Reading the interface of a minibinder against a Dabb family protein

A lysine reaches out from a helix of the target, a Dabb family protein from Undibacterium, placing a positive charge on a long, flexible carbon stem. The surrounding site mixes polar side chains with a patch of nonpolar ones.

Target sequence: MLGHIAAFSHHVLFCLKRPDSSEDRAQLLAALHALAQIEVVRGMHISLPAAPGHDPVVDRNYDLSLLLFFDSIEDEKTYQSHALHQKFIQENAALLGSVRVFDSFSQNSN

Starting minibinder, 92 residues: GRRMTLREVFEEALERAEEIIEERGVDIVVVAVDADENRVTFTYDGEELVVEYDEIVFPDVGKLESSDPDLEALPFAQEPNYSLFAFRRRER

Modelled complex:
């Protein structure tokens, strides 16, 4: 399903400053959903760490994940500079302890 | 003219952000570095400050970390021609 959508992905792992605050988590989650309004975003997956399992291989050191898909790296730059994204940062950066960002080119398409 | 690497721009932006935070009483300064436009934009509390350069280059730089004991940086993008981060006070 995703293998035909996008040439470029932008993946952000967020750590909340206060990870035990359900209010902060809910606020960030709602703010992330609002980014879908940015027209160059072709796909969006917002998620929590999947399991309280015993598997030490699974890296669970984050609170929220945002995975975005774009048709090109140029479209991702349009997203980064978009007024709604700037508003997201201005309004929500105070909730964040840290971010980790992974950008990737798709190898699935012909 | 003003030809700057991303690392040099980052250090200059840190000094400017410290001044803005201190003088304007804002909590956060968002900084966009655009090498295609040779421009750095500071955004804080609905205001915008633009600094233009003759040339900004993004050589192979490592992790950009704040050298200021009082300010930290949150990175949002570091692409070949664009970088986006925010400066804010560290917690004590």
């Amino acid at each position: 399903m995703l293998g035909h959508i996008a040439a470029f992905s932008h993946h952000v792992l967020f750590c909340l400053k206060r990870p035990d605050s359900s209010e902060d988590r809910a606020q960030l989650l709602a703010a992330l959903h609002a980014l879908a309004q940015i027209e160059v975003v072709r796909g969006m997956h917002i998620s929590l760490p999947a399991a309280p399992g015993h598997d030490p291989v699974v890296d669970r050191n984050y609170d929220l994940s945002l995975l975005l898909f774009f048709d090109s790296i140029e479209d991702e730059k349009t997203y980064q500079s978009h007024a709604l994204h700037q508003k997201f940062i201005q309004e929500n950066a105070a909730l964040l302890g840290s971010v980790r960002v992974f950008d990737s080119f798709s190898q699935n398409s012909n | 003219g003003r030809r700057m690497t991303l690392r040099e721009v980052f250090e200059e932006a840190l000094e400017r952000a410290e001044e803005i935070i201190e003088e304007r009483g804002v909590d956060i300064v968002v900084v966009a570095v655009d090498a295609d436009e040779n421009r750095v934009t500071f955004t804080y509390d609905g205001e915008e400050l633009v600094v233009e350069y003759d040339e900004i280059v993004f050589p192979d730089v490592g992790k950009l970390e704040s050298s200021d004991p009082d300010l930290e940086a949150l990175p949002f993008a570091q692409e070949p021609n664009y970088s986006l981060f925010a400066f804010r006070r560290r917690e004590r």

Every structure and binding effect described here is computed, and none has been measured. Each mutant is made from the best design so far and compared with it, and its edits carry forward only if it improves on that design.

What does R88N, on the binder's seventh strand, do to binding?

Result: Computed binding goes down sharply. Binder R88 hydrogen bonds to the backbone of target A93 and L96, despite lying near the like charge of target K17. Asparagine may be too short to do the same, though the mutant cannot be placed reliably enough to tell.

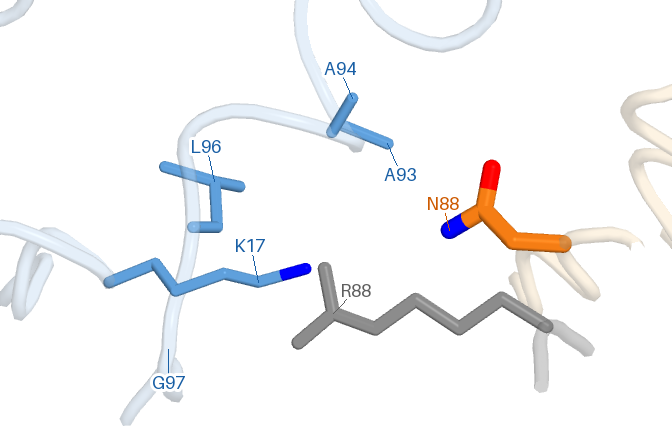
R88N overlaid on the earlier pose near target K17, A93 and L96, with the old side chain gray, the new one orange and target residues blue. Throughout, dashed lines are the polar contacts of just the one model drawn; the text follows the consensus of the predictions, so the two can differ.

What happens when D34A on the second strand joins L74G and A77L on the sixth?

Result: The modelled interaction gets much weaker. Beforehand, binder D34 forms a salt bridge with target K77, binder L74 grazes target A93 and L96 through S98, and binder A77 rests against target Q80. Alanine cannot keep the salt bridge, but with combined edits and an uncertain pose, no single edit can be blamed.

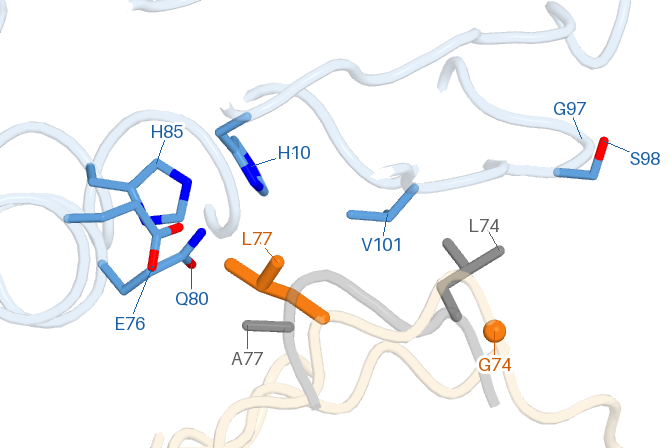
A77L and L74G overlaid on the earlier pose, with target residues including Q80, G97 and S98.

Does E91Q, in the binder's terminal loop, make a difference?

Result: Predicted affinity is essentially unchanged, so E91 stays. Glutamine still lies against target K17 but gives up the glutamate's salt bridge to it, suggesting that this charge pair adds little.

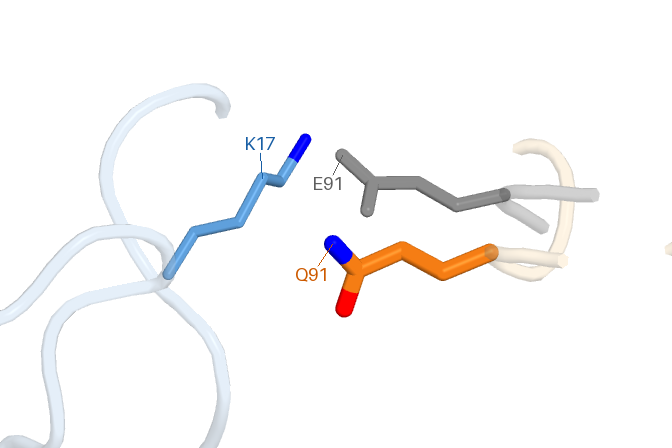
E91Q beside target K17.

How does the loop edit N81W fare?

Result: It is expected to reduce affinity greatly. Binder N81 only brushes target K77, and the mutant has no dependable pose. The bulky tryptophan may not fit here, but the contacts do not establish a cause.

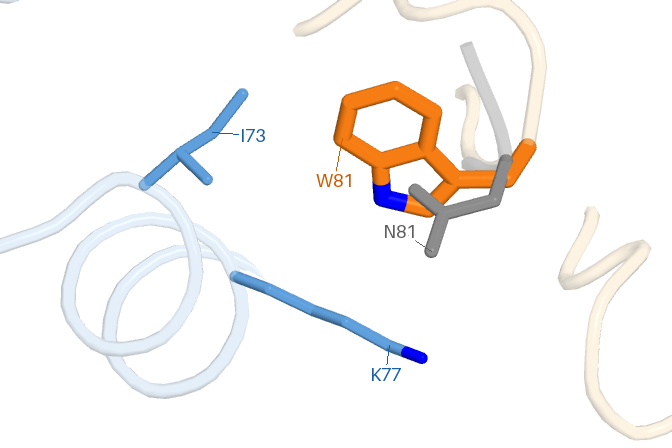
N81W near target I73 and K77.

What comes of combining Y44F, on the third strand, with R88Y and E91H?

Result: Computed binding falls a long way. Binder Y44 makes only glancing contact with target Q90, while the other edits remove the arginine that bonds to the target backbone and the glutamate paired with target K17. The mutant's placement is uncertain, and the effects cannot be separated.

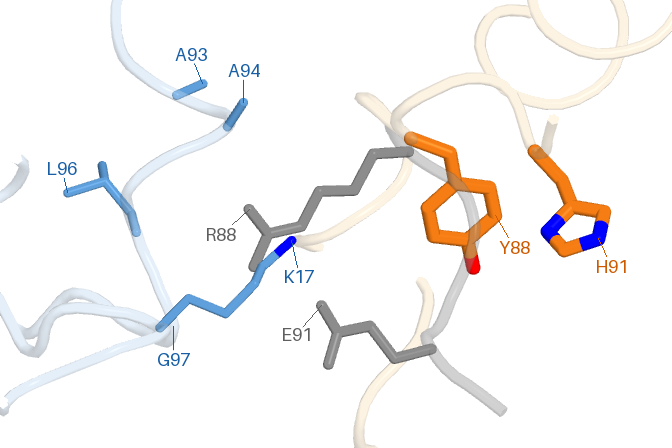
R88Y and E91H overlaid on the earlier pose near target K17, A93, A94, L96 and G97.

What follows from A32F, A77G and L84Q, on the second, sixth and seventh strands?

Result: The modelled interaction gets stronger, and all three edits carry forward. Binder A32 has no lasting contact, whereas F32 lies against target K77, Q80 and S81. Binder G77 retains only a light touch on target Q80. Binder Q84 keeps the leucine's packing against target Q80 and I89 and adds hydrogen bonds to H85 and the Q80 backbone.

Elsewhere, binder F76 gains a backbone hydrogen bond to target Q80 and contact with V99, and binder E79 meets target I73. Filling space and adding polar bonds could both help, but the credit belongs to the set.

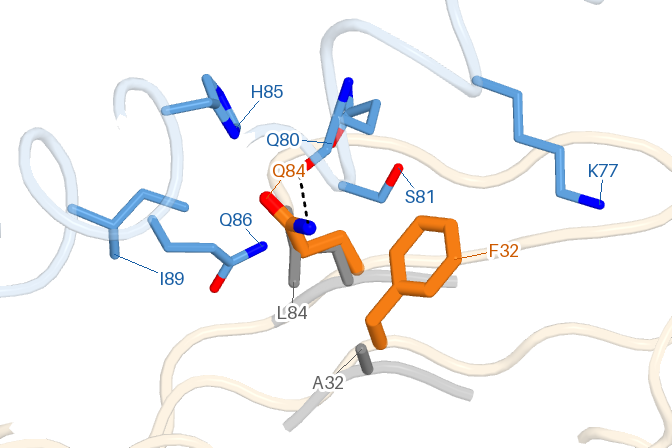
L84Q and A32F among target K77, Q80, S81, H85 and I89.

How does the design respond to F32L?

Result: Computed binding goes down. Leucine keeps the contact with target S81 but misses K77 and Q80. Binder F76 also loses its backbone bond to target Q80, and binder Y82 lets go of target I73, which binder P80 now touches. The broad, flat ring seems to cover this helix better than a branched chain.

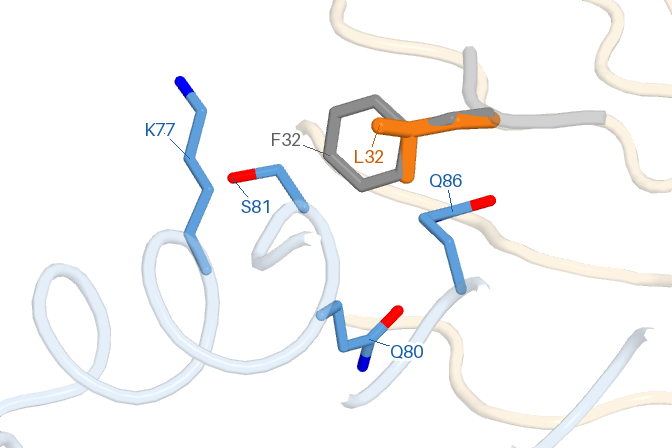
F32L facing target K77, Q80, S81 and Q86.

What about Y82R, on the seventh strand?

Result: A large loss of affinity is predicted. Binder Y82 lies along target I73, E76 and K77, hydrogen bonding to E76 and to the backbone of I73 and K77. The arginine mutant has no trustworthy pose, plausibly because it removes the ring and brings positive charge near the target lysine.

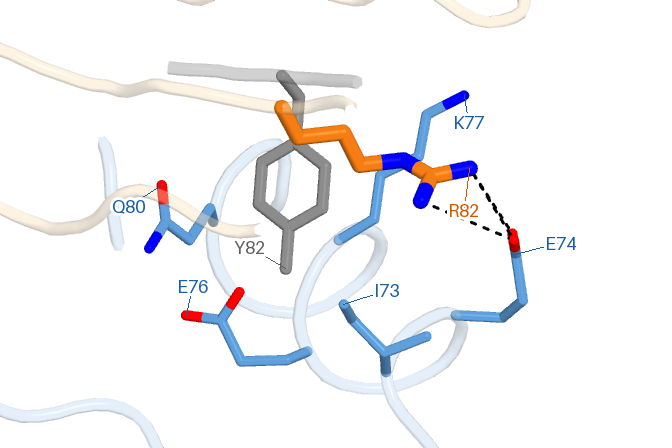
Y82R near target I73, E76, K77 and Q80.

Does E52D, on the fourth strand, change anything?

Result: Computed binding goes up, and the edit is kept. Neither glutamate nor the shorter aspartate holds a contact with the target. Binder E79 no longer sits near the like charge of target E76, which might help indirectly, but contacts at the edited position do not explain the gain.

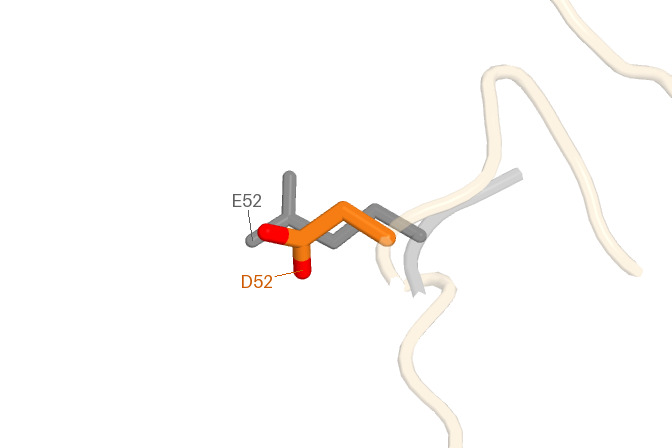
E52D, with no target residue close enough to draw.

What does F32Y do by adding a hydroxyl to the ring?

Result: The modelled interaction becomes far weaker. Tyrosine still meets target Q80 and S81 but, like leucine, loses K77. That shared loss suggests that packing against the lysine matters, though it does not explain why this penalty is so large.

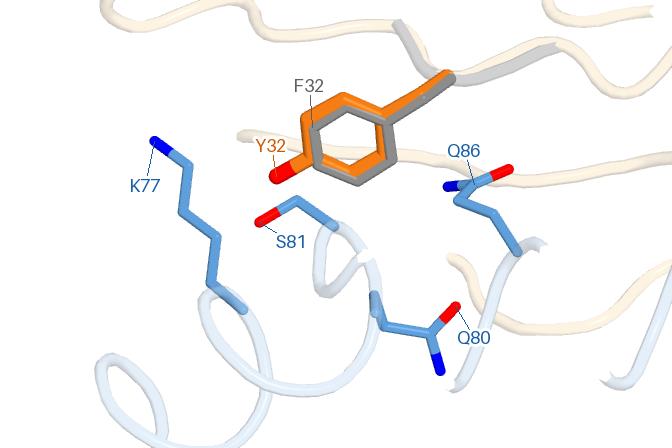
F32Y facing target K77, Q80, S81 and Q86.

Back on the seventh strand, how does R88V turn out?

Result: It is expected to enhance affinity, and it carries forward. Valine trades the arginine's hydrogen bonds to the backbone of target A93, L96 and G97 for packing against A94, and removes a positive charge near target K17. Binder E72 now forms a salt bridge with that lysine, and binder L74 settles against target A93. Meanwhile binder Q84 loses its bonds to target Q80 and H85, and binder Y82 its packing against target I73.

Asparagine also removes the charge, yet fares badly in the starting design. The benefit therefore probably depends on valine's compact nonpolar shape, which also suits a strand.

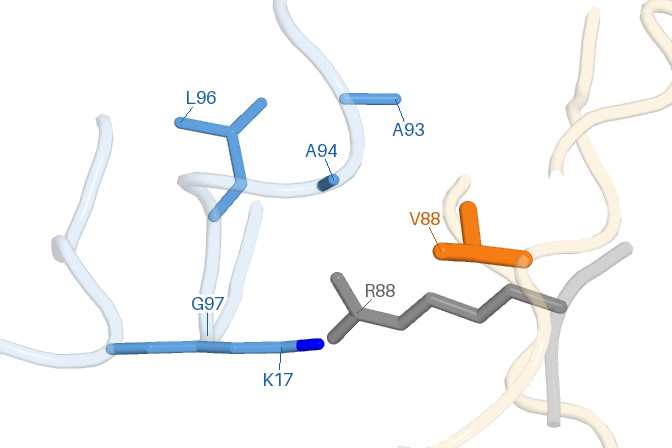
R88V near target K17, A93, A94, L96 and G97.

What is the effect of D34S, on the second strand?

Result: Computed binding drops steeply. The salt bridge to target K77 becomes a hydrogen bond, and binder E79 again approaches the like charge of target E76. New contacts from binder L74 to target L96 and from binder Y82 to target I73 do not compensate. The lysine appears to need a charged partner here.

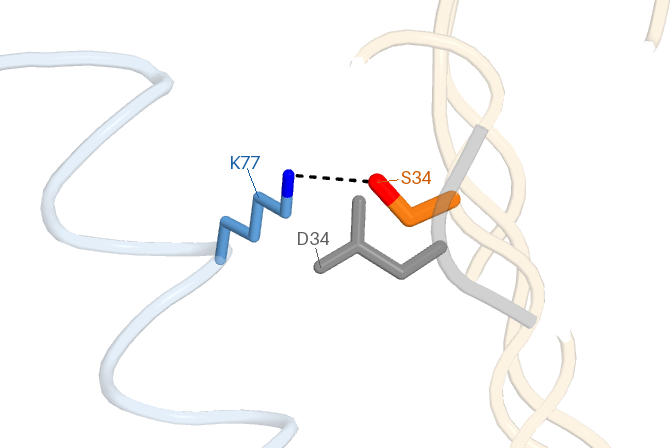
D34S beside target K77.

Where does F76M, on the sixth strand, lead?

Result: It leaves the modelled interaction much weaker. Methionine preserves the backbone bond to target Q80 and the packing against I89, but loses L96 and V99. A rigid ring probably spans this nonpolar patch in a way that a slender, flexible chain cannot.

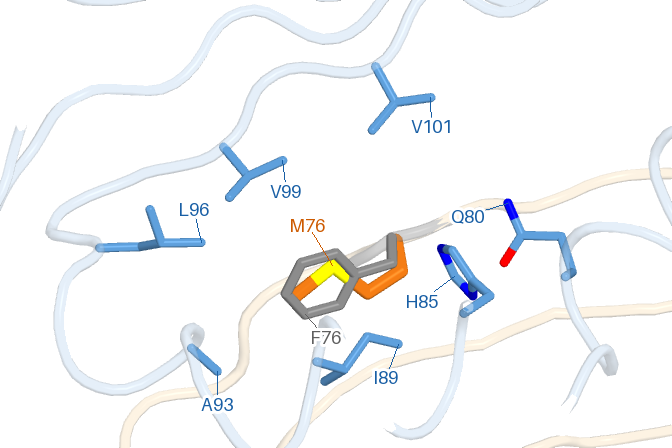
F76M among target Q80, I89, L96 and V99.

How does D36M, in the loop after the second strand, compare?

Result: This edit is expected to reduce affinity. Binder D36 forms a salt bridge with target K77, which methionine merely skims. Binder Y82 gains bonds to the target backbone, but both it and binder Q84 stop packing against target Q80. Again, negative charge near the lysine seems useful.

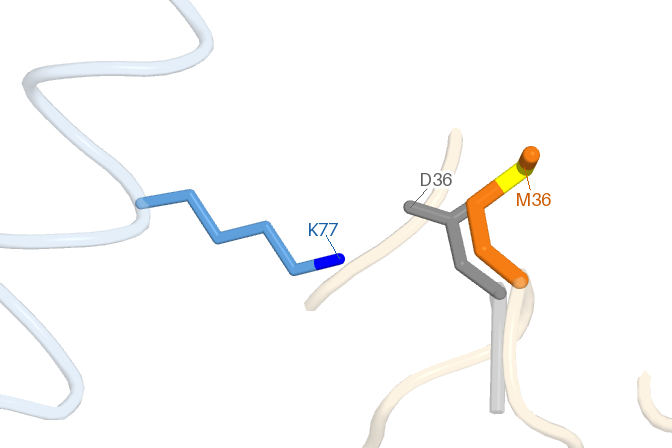
D36M beside target K77.

What happens with V30E, on the second strand?

Result: Predicted affinity falls heavily. Binder V30 nestles against target I89 and Q90, and the mutant cannot be positioned with confidence. Burying a charge against isoleucine is a likely cost.

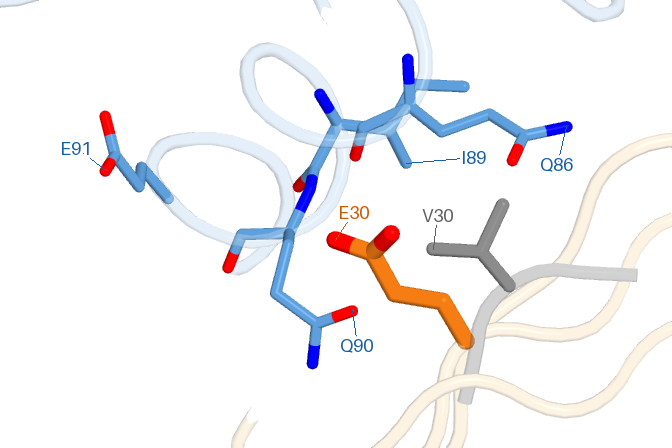
V30E overlaid on the earlier pose near target Q86, I89, Q90 and E91.

What do F32N, N81Q and Y82H do together?

Result: Computed binding goes far down, and no clear pose emerges. Between them, binder F32 and Y82 cover target E76, K77, Q80 and S81, while binder N81 hardly reaches the lysine. Smaller, more polar replacements for the rings probably sacrifice that cover, although no edit is isolated.

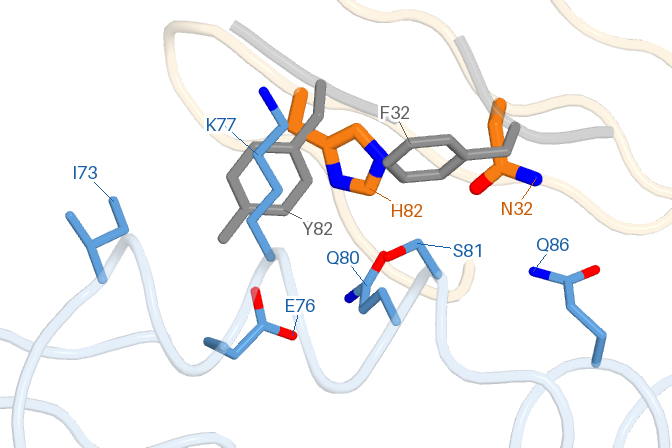
Y82H and F32N near target E76, K77, Q80 and S81.

The best design overall is the R88V mutant, which also carries A32F, E52D, A77G and L84Q. Its computed binding is far stronger than the starting design's, and its interface is predicted with confidence.

Final sequence: GRRMTLREVFEEALERAEEIIEERGVDIVVVFVDADENRVTFTYDGEELVVDYDEIVFPDVGKLESSDPDLEALPFGQEPNYSQFAFVRRER

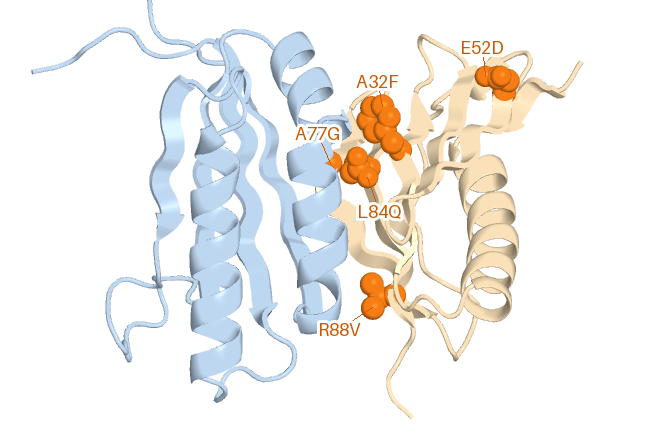
The final complex, with the target pale blue, the binder pale orange and side chains that differ from the start as orange spheres.

The predictions favor a binder that surrounds target K77 with negative charges at binder positions 34 and 36, phenylalanine at 32 and tyrosine at 82. They also favor nonpolar cover, with binder F76 across target I89, L96 and V99, binder V30 against target I89 and Q90, and binder V88 against target A94. Binder Q84 ends up packed against target Q80 and I89 and hydrogen bonded to Q86, though its separate contribution is untested.

The predictions argue against neutralizing binder D34 or D36, replacing the rings at 32, 76 or 82 with flexible chains, and adding a hydroxyl at 32. They likewise disfavor glutamate at binder position 30, tryptophan at 81 and asparagine at 88.